# Editing a nanobody against the ESX secretion-associated protein EspG

The starting design is a 126-residue nanobody (VHH) that sits against helices and strands of EspG, an ESX secretion-associated protein from Actinomycetes, mainly through CDR3. All structures and binding effects described here are computed predictions, not measurements.

Target sequence: MVASYSNYGTPFQDIPRELEAAEQRCRDRGLIRFGGKVVDELQELLSIYSRTSVEYDLRFSAKKGTELRAAVCRSGDSAVRTVVDGDRVLLDPVRPSDLIPAIVGVLPQHPPAKIRPPINVDLAEMRAAMADVRRRGVEDDRAIEEAVRARGVNVSAFRRVNQLLSGPRLGLGELGVTIWDERGKEHRGEQTIRIIDLPAGRTAVYNSGTQRMFAGADLGTFNRVLSELTKQTQRQAAWEYQY

Starting design: EVQLVESGGGLVQPGGSLRLSCAASGRTDSISVMAWFRQAPGQEREFVAGINWSGSKTLYADSVRGRFTNSRDNSKNTLYLQMNSLRAEDTAVYYCAAEESFFKNIEAHEGFYDYWGQGTLVTVSS

Predicted complex (target, then binder):
């Protein structure tokens, strides 16, 4: 049984509404002429959202600051990135081959954590270990490590993760994928990739099978993990399409 | 998945008390931190109180410290918020939140919480 991650909710699902609000602000400021003419480049970018087949979405909140919301959307040979930062909306054309670097590039600079190879812990065994600790009514580090060892979880991996996560949270984000099938039905990826900015570096947290993974959040990691999640979501969409 | 259902909201006079409950169901064995957030009309959602699984660590917003007590009954998978000395500014929709974390931090930012309830309204007025 795999732990479920839900999206953040409304802001990821409201990108088209955010675009409409931004357009209205431009009209209110007199940047769009009466008579229906919007700059042709802007209209082209906005039209991509009506025909999206693949979307990556990002939410990120730093300790101080407004929540950053972004999406990249692909339709055929066209793609657009939208970034919402407070009252500002930024639209950029994107190469369809560059969706992942484009959405990751929205993140504020923070070096990836030095985690090579990724650290993994088995979710079922960790849950069992925590249940053991809870039955004893204690939650100190020694009791947890004893329970972890008793369940066969790699204690060294657990200690490394615990140490990694001990610093203050400088930022938190989630990165997800959505696929639209040939009927236009929306299919959300089974998980999001959590992004945690720590003093030790930016860390990506995601599930791979029964394992919870902790990796340095560099572009290579994002490419590998998002690509696999995209393929999984496309396969699920194809299966459901036949039924 | 985890479902969270709040209850216990209502109308109360200033200086009064109210106890909110949040029942957790589903795959609750991995939930470590639970918290209360609230949202007043026209305001952003704000952190109220958080508690780890054992209850050994708690965190309170400054605005409620000393008046509100967060607690949990793990045998019932239920989170409680005892609210005393209520003020008009405590009027809000109160949300229960939970983090699936195997590691012990209580965070005040809503982005750290994986599961959310639908909320329960608390109105403090004369």
């Amino acid at each position: 049984m795999v732990a479920s991650y839900s999206n953040y909710g409304t802001p990821f699902q409201d990108i088209p509404r955010e675009l409409e609000a931004a357009e209205q602000r431009c009209r209110d400021r007199g940047l769009i002429r009466f008579g229906g003419k919007v700059v042709d480049e802007l209209q082209e970018l906005l039209s991509i959202y009506s025909r999206t087949s693949v979307e990556y979405d990002l939410r990120f909140s730093a300790k101080k600051g407004t929540e950053l919301r972004a999406a990249v959307c692909r339709s055929g040979d066209s793609a657009v990135r939208t970034v919402v930062d407070g009252d500002r909306v930024l639209l950029d054309p994107v190469r369809p081959s560059d969706l992942i670097p484009a959405i990751v590039g929205v993140l504020p600079q923070h070096p990836p954590a030095k985690i090579r190879p990724p650290i993994n812990v088995d979710l079922a065994e960790m849950r069992a270990a925590m249940a053991d600790v809870r039955r004893r009514g204690v939650e100190d580090d020694r009791a947890i490590e004893e329970a972890v060892r008793a369940r066969g979880v790699n204690v060294s991996a657990f200690r490394r993760v615990n140490q990694l996560l001990s610093g203050p949270r400088l930022g938190l984000g989630e990165l997800g994928v959505t696929i639209w099938d040939e009927r236009g039905k929306e299919h959300r990826g089974e998980q999001t990739i959590r992004i945690i900015d720590l003093p030790a570096g930016r860390t990506a947290v995601y599930n791979s099978g029964t394992q919870r993974m902790f990796a340095g959040a560099d572009l290579g990691t994002f490419n590998r993990v998002l690509s696999e999640l995209t393929k999984q979501t496309q396969r699920q969409a194809a299966w459901e399409y036949q039924y | 998945e985890v479902q969270l259902v709040e209850s216990g909201g209502g109308l109360v006079q200033p200086g009064g008390s109210l106890r909110l409950s949040c029942a957790a169901s589903g795959r609750t064995d991995s939930i470590s931190v639970m918290a209360w957030f609230r949202q007043a009309p026209g305001q952003e959602r704000e952190f109220v109180a958080g508690i780890n699984w054992s209850g050994s660590k708690t965190l309170y917003a400054d605005s409620v410290r000393g008046r509100f007590t967060n607690s949990r009954d793990n045998s019932k998978n239920t989170l409680y918020l005892q609210m005393n000395s209520l003020r008009a500014e405590d009027t809000a929709v109160y949300y229960c939140a939970a983090e699936e974390s195997f590691f012990k931090n209580i965070e005040a930012h809503e982005g750290f919480y994986d599961y959310w309830g639908q909320g329960t309204l608390v109105t403090v007025s004369s």

Numbering is sequential along each chain, not by an antibody scheme. In CDR3, Phe102 lies against the target helix bearing Leu123, Met126 and Arg127, Phe103 meets the helix bearing Phe158 and Leu165, and Phe112 rests on target Arg169 and Leu172. The binder's Glu100, Glu107 and Asp114 form salt bridges with target Arg127, Arg169 and Arg194, respectively. CDR1 and CDR2 gather around target Arg127, Arg134 and Glu139. Each step modifies the current lead, the best design so far.

## Step 1. Asp29Tyr/Ser32Pro

With Asp29Tyr/Ser32Pro in CDR1, predicted affinity falls. Asp29 originally hydrogen-bonds through its backbone to target Arg134, while Ser32 only grazes Arg134 and Glu139. The edited binder cannot be placed reliably, so contacts do not explain the result and neither edit can be singled out. The starting design remains the current lead.

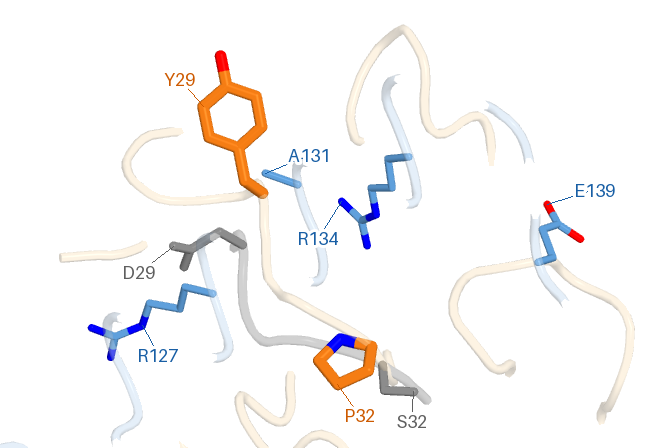
Asp29Tyr/Ser32Pro, with old side chains in gray, new ones in orange, and target Arg127, Ala131, Arg134 and Glu139 in blue. In every panel, a dashed line is a polar contact in that particular model; the text counts only contacts that most of the models share.

## Step 2. His109Phe

The CDR3 edit His109Phe outperforms the starting design in silico and becomes the current lead. Histidine hardly reaches target Ser61, whereas phenylalanine, in a shifted pose, lies across the strand residues Arg59, Ser61, Leu172 and Gly173. A wholly nonpolar ring probably suits this surface better. Binder Phe112 also gains contact with target Arg194, and binder Glu100 a backbone hydrogen bond to target Arg212.

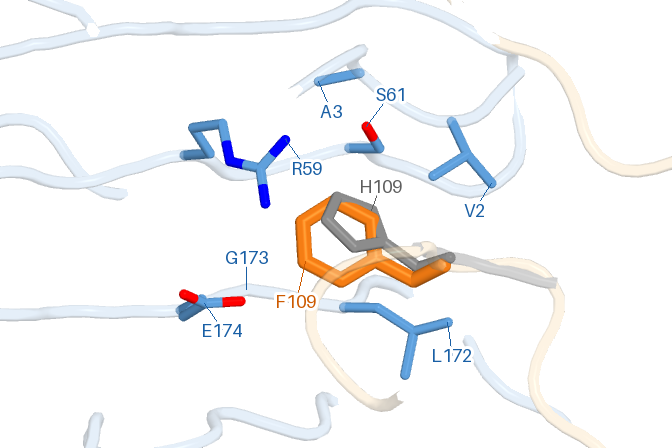
His109Phe near target Arg59, Ser61, Leu172 and Gly173, with the old binder laid onto the new pose.

## Step 3. Trp53Tyr

Trp53Tyr, in CDR2, underperforms the current lead in silico and is set aside. Both rings contact target Arg134 and Glu139. Elsewhere, binder Gly111 gains a backbone hydrogen bond to target Arg194 while Glu100 loses its bond to target Arg212, an exchange that offers no clear explanation.

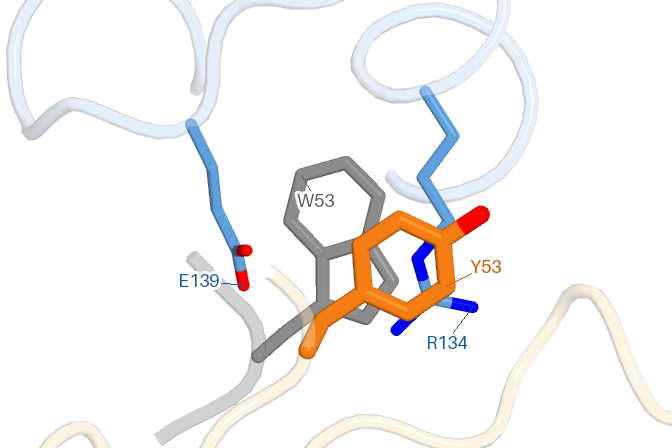
Trp53Tyr beside target Arg134 and Glu139.

## Step 4. Gly111Ala

Gly111Ala, in CDR3, makes predicted affinity fall, so glycine stays. Glycine only skims target Glu174 and Arg194. Alanine forms a backbone hydrogen bond to Arg194, but the bond from binder Glu100 to target Arg212 disappears. The added methyl group may restrict the shape of the loop.

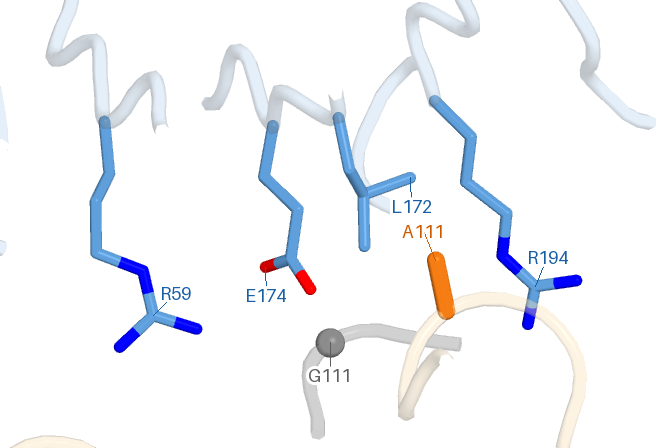
Gly111Ala with target Arg59, Leu172, Glu174 and Arg194.

## Step 5. Phe112His

The Phe112His variant of CDR3 underperforms in silico and is dropped. Phenylalanine covers the target strand residues Leu172, Arg194 and Ile196. Histidine stays against Arg194 and hydrogen-bonds to Glu174, but leaves both aliphatic side chains. The pose shifts, and binder Glu107 loses its salt bridge to target Arg169. The new polar contact apparently cannot repay these losses.

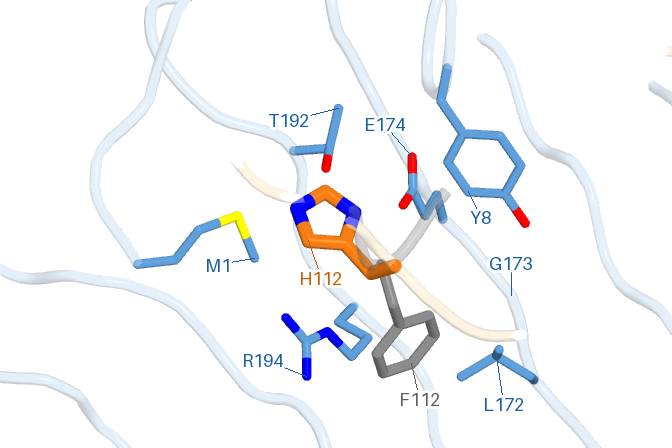
Phe112His among target Leu172, Glu174 and Arg194.

## Step 6. Trp53Tyr/Ser101Phe

When Trp53Tyr/Ser101Phe alters CDR2 and CDR3 together, predicted affinity rises, and both edits enter the current lead. Tyr53 keeps the tryptophan's contacts with target Arg134 and Glu139. Ser101 has no stable partner, but Phe101 settles against the target's helical Met126, Arg127 and Met130. As the pose shifts, binder Phe102 reaches target Arg212 and Phe214, Phe103 reaches target Ile196, and Ser54 releases target Glu139. Since Trp53Tyr alone is unfavorable in step 3, the gain most likely comes from the new hydrophobic ring at 101.

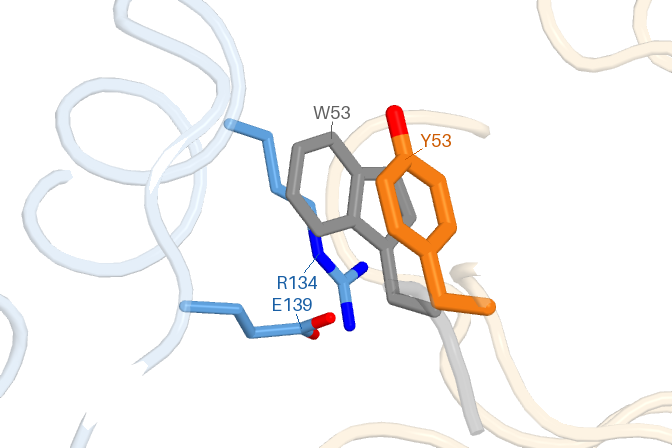
The Trp53Tyr edit of this pair, with target Arg134 and Glu139.

## Step 7. Phe109His

Phe109His restores the original CDR3 residue, and predicted affinity falls sharply. Phenylalanine spans target Arg59, Ser61, Leu172, Gly173 and Glu174, of which histidine retains only Leu172. The pose moves, and the binder's framework residue Glu44 loses a salt bridge to target Arg69. Phe109, which is kept, appears to help seat the whole nanobody.

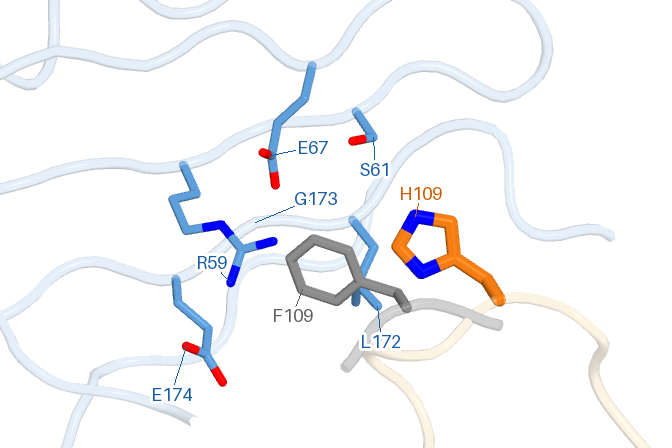
Phe109His with target Arg59, Ser61, Leu172 and Glu174.

## Step 8. Phe103Tyr

Phe103Tyr, also in CDR3, underperforms the current lead in silico and is not adopted. Phenylalanine nestles among target Leu165, Arg194, Ile196 and Val205, while tyrosine holds only Leu165. Binder Glu107 also loses contact with target Leu172. A hydroxyl may be costly in this largely hydrophobic site when it finds no hydrogen-bond partner.

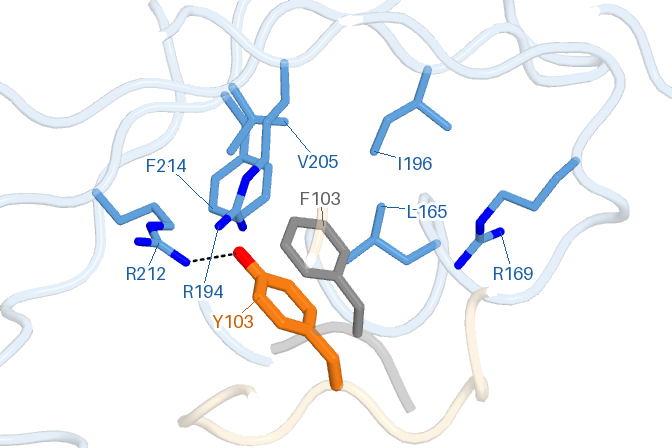
Phe103Tyr among target Leu165, Arg194, Ile196 and Val205.

## Step 9. Phe109Tyr

With Phe109Tyr in CDR3, predicted affinity falls steeply, and the current lead stands. Like histidine, tyrosine keeps only target Leu172 from the strand patch that phenylalanine covers. The pose shifts, and binder Phe103 parts from target Ile196. Aromaticity alone seems insufficient here, since both rings that carry polar groups fare poorly.

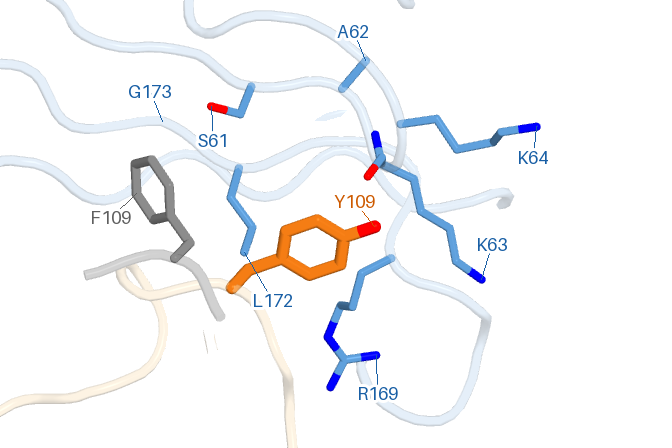
Phe109Tyr near target Ser61, Arg169, Leu172 and Gly173.

## Step 10. Ser54Tyr

The CDR2 edit Ser54Tyr underperforms in silico and is discarded. Serine has no lasting target contact in the current lead. Tyrosine reaches the target loop residue Glu139, but binder Phe102 loses target Leu123, possibly a poor trade of a central hydrophobic contact for a peripheral one.

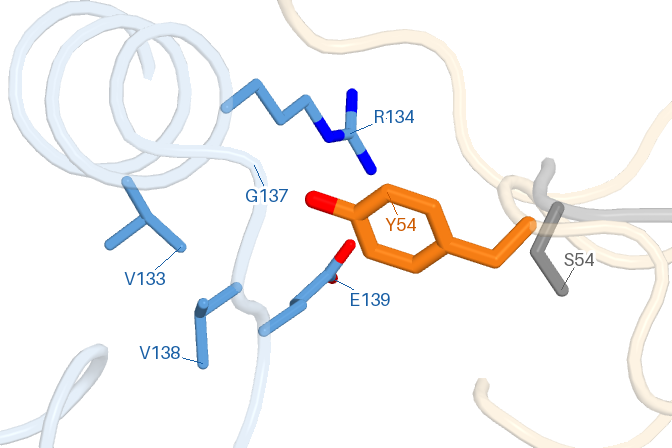
Ser54Tyr beside target Arg134, Val138 and Glu139.

## Step 11. Phe101Trp/Phe103His

After the double CDR3 edit Phe101Trp/Phe103His, predicted affinity falls, so both phenylalanines remain. Phe101 lies along target Met126, Arg127 and Met130, whereas tryptophan merely brushes Met126. Histidine at 103 gives up target Leu165, Arg194, Ile196 and Val205 without a stable replacement. Extra bulk at 101 or polarity at 103 could be responsible, and this step cannot separate them.

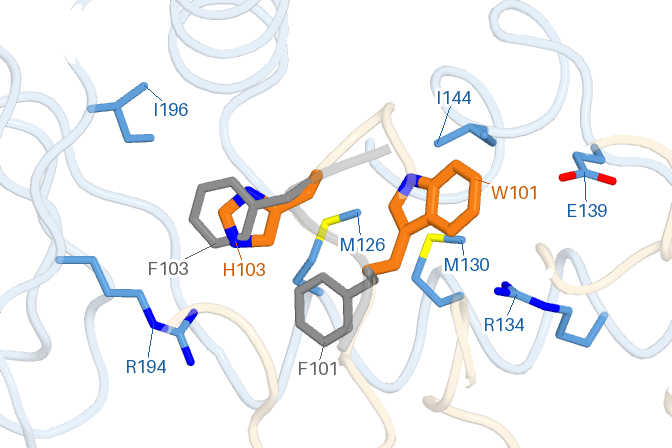
Phe101Trp/Phe103His with target Met126, Met130, Arg194 and Ile196.

## Step 12. Asn105Gln

Asn105Gln, in CDR3, outperforms the current lead in silico and is carried forward. Asparagine scarcely meets the target loop residue Arg169. Glutamine lies against it and hydrogen-bonds to the backbone of target Leu165, suggesting that the extra methylene gives the amide useful reach. Binder Phe101 also gains target Phe158, although Lys104 loses a salt bridge to target Asp141.

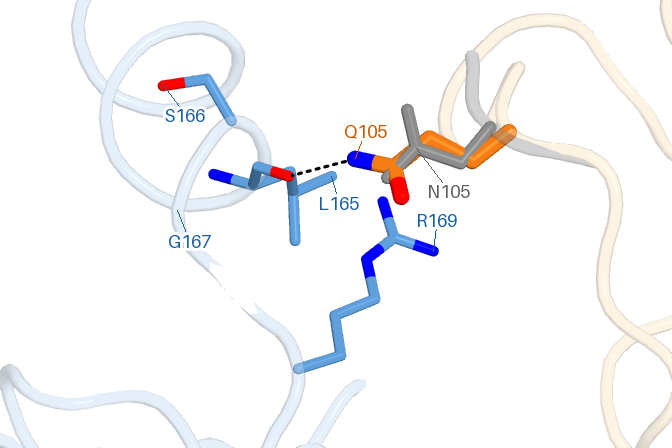
Asn105Gln near target Leu165, Ser166, Gly167 and Arg169.

## Step 13. Arg27Leu/Tyr113Arg

Arg27Leu/Tyr113Arg, in CDR1 and CDR3, underperforms in silico by a wide margin, and neither edit is kept. Leu27 removes a positive charge near target Arg127 but also loses contact with it. Tyr113 only grazes target Arg194, and its replacement puts a positive charge near target Arg169. In the shifted pose, binder Phe101 leaves target Met130 and Phe158, and Glu44 loses its salt bridge to target Arg69. Repulsion is a plausible cause, but either edit may contribute.

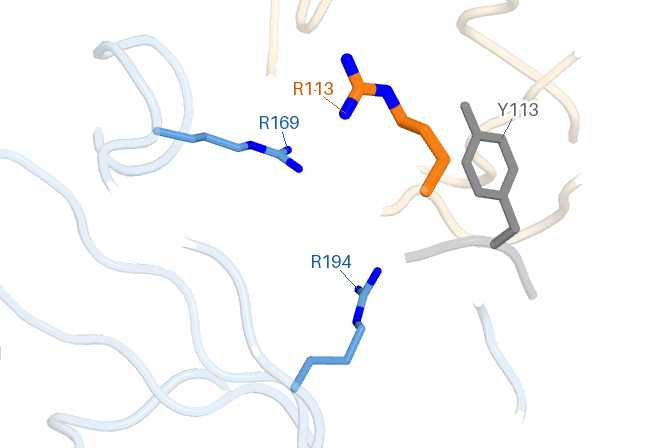
The Tyr113Arg edit of this pair, with target Arg169 and Arg194.

## Step 14. Ser32Asn

Ser32Asn, in CDR1, leaves predicted affinity essentially unchanged, and the current lead is retained. Both side chains make only glancing contact with target Arg134, and asparagine also skims Glu139. Binder Phe101 trades target Phe158 for Arg127, and Lys104 regains its salt bridge to target Asp141, with no evident net benefit.

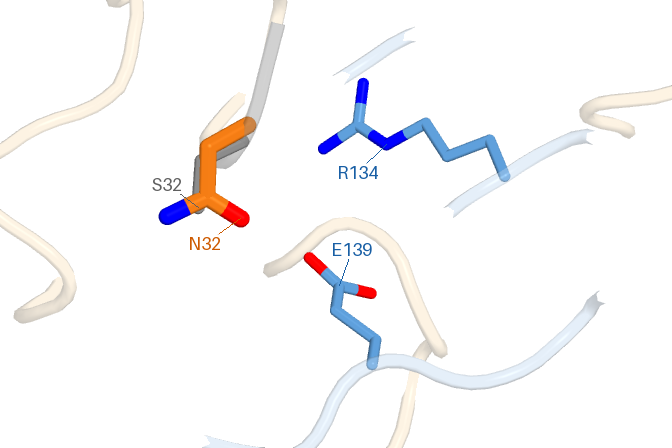
Ser32Asn beside target Arg134 and Glu139.

## Step 15. Tyr53Glu

With Tyr53Glu in CDR2, predicted affinity falls, and tyrosine stays. Its ring rests against target Arg134, whereas glutamate hardly engages that arginine despite the opposite charge. Binder Phe101 again exchanges target Phe158 for Arg127. An aromatic face seems to suit Arg134 better than a carboxylate does from this position.

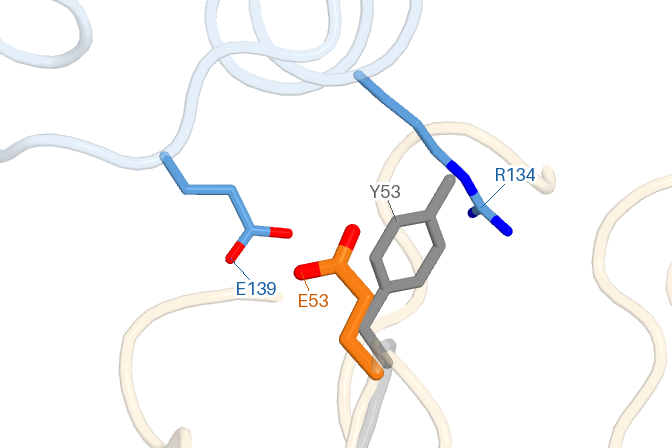
Tyr53Glu with target Arg134 and Glu139.

## Step 16. Ser32Asn/Phe103Tyr

Ser32Asn/Phe103Tyr roughly matches the current lead in silico and does not replace it. Position 32 stays at the fringe of target Arg134. Tyr103 loses target Leu165 and Val205 but keeps Ile196 and hydrogen-bonds to Arg194. That bond, absent in step 8, may offset the lost packing, although Asn32 and Gln105 also distinguish this design from that one.

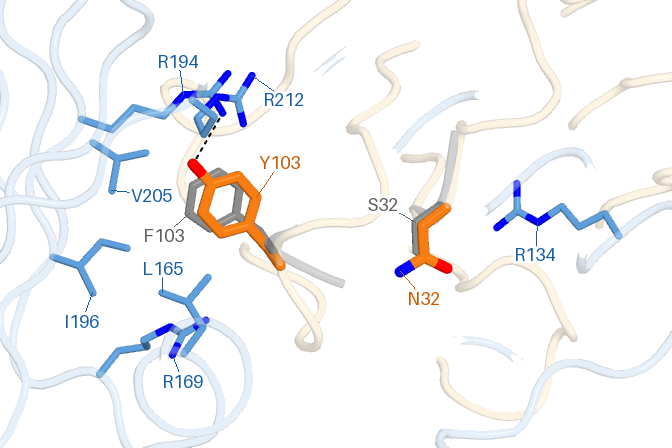
Ser32Asn/Phe103Tyr with target Arg134, Leu165, Arg194, Ile196 and Val205.

## The final design and what the predictions favor

The best design is the one from step 12. It carries Trp53Tyr/Ser101Phe/Asn105Gln/His109Phe and far outperforms the starting design in silico, with a moderately confident predicted interface.

Final design: EVQLVESGGGLVQPGGSLRLSCAASGRTDSISVMAWFRQAPGQEREFVAGINYSGSKTLYADSVRGRFTNSRDNSKNTLYLQMNSLRAEDTAVYYCAAEEFFFKQIEAFEGFYDYWGQGTLVTVSS

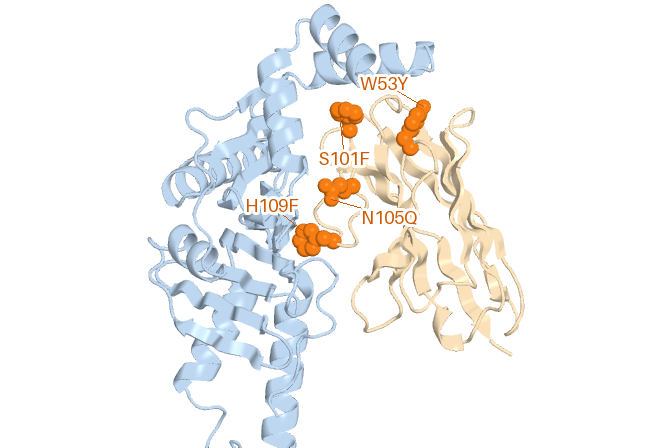
The whole final complex, with the target in pale blue, the binder in pale orange and side chains that differ from the start as orange spheres.

The predictions favor a CDR3 that spreads nonpolar rings across the target's helices and strands. Phe101 covers target Met126, Met130 and Phe158, and Phe102 sits among target Val121, Leu123 and Phe214. Phe103 and Phe112 share the surface around target Arg194 and Ile196. The clearest preference is for phenylalanine at 109, over target Arg59, Ser61 and Leu172. Glutamine is favored at 105, where it reaches the target backbone, and an aromatic ring at 53, against target Arg134.

Around this core, binder Glu44, Glu100, Glu107, Glu110 and Asp114 pair with target Arg69, Arg127, Arg169, Arg59 and Arg194, respectively, though no edit tests these acids or Phe102 directly. The predictions argue against histidine or tyrosine at 109, histidine at 112, alanine at 111, glutamate at 53 and tyrosine at 54, while tyrosine at 103 is neutral at best. Paired edits suggest, less firmly, avoiding extra bulk at 101 and new positive charge beside this arginine-rich surface.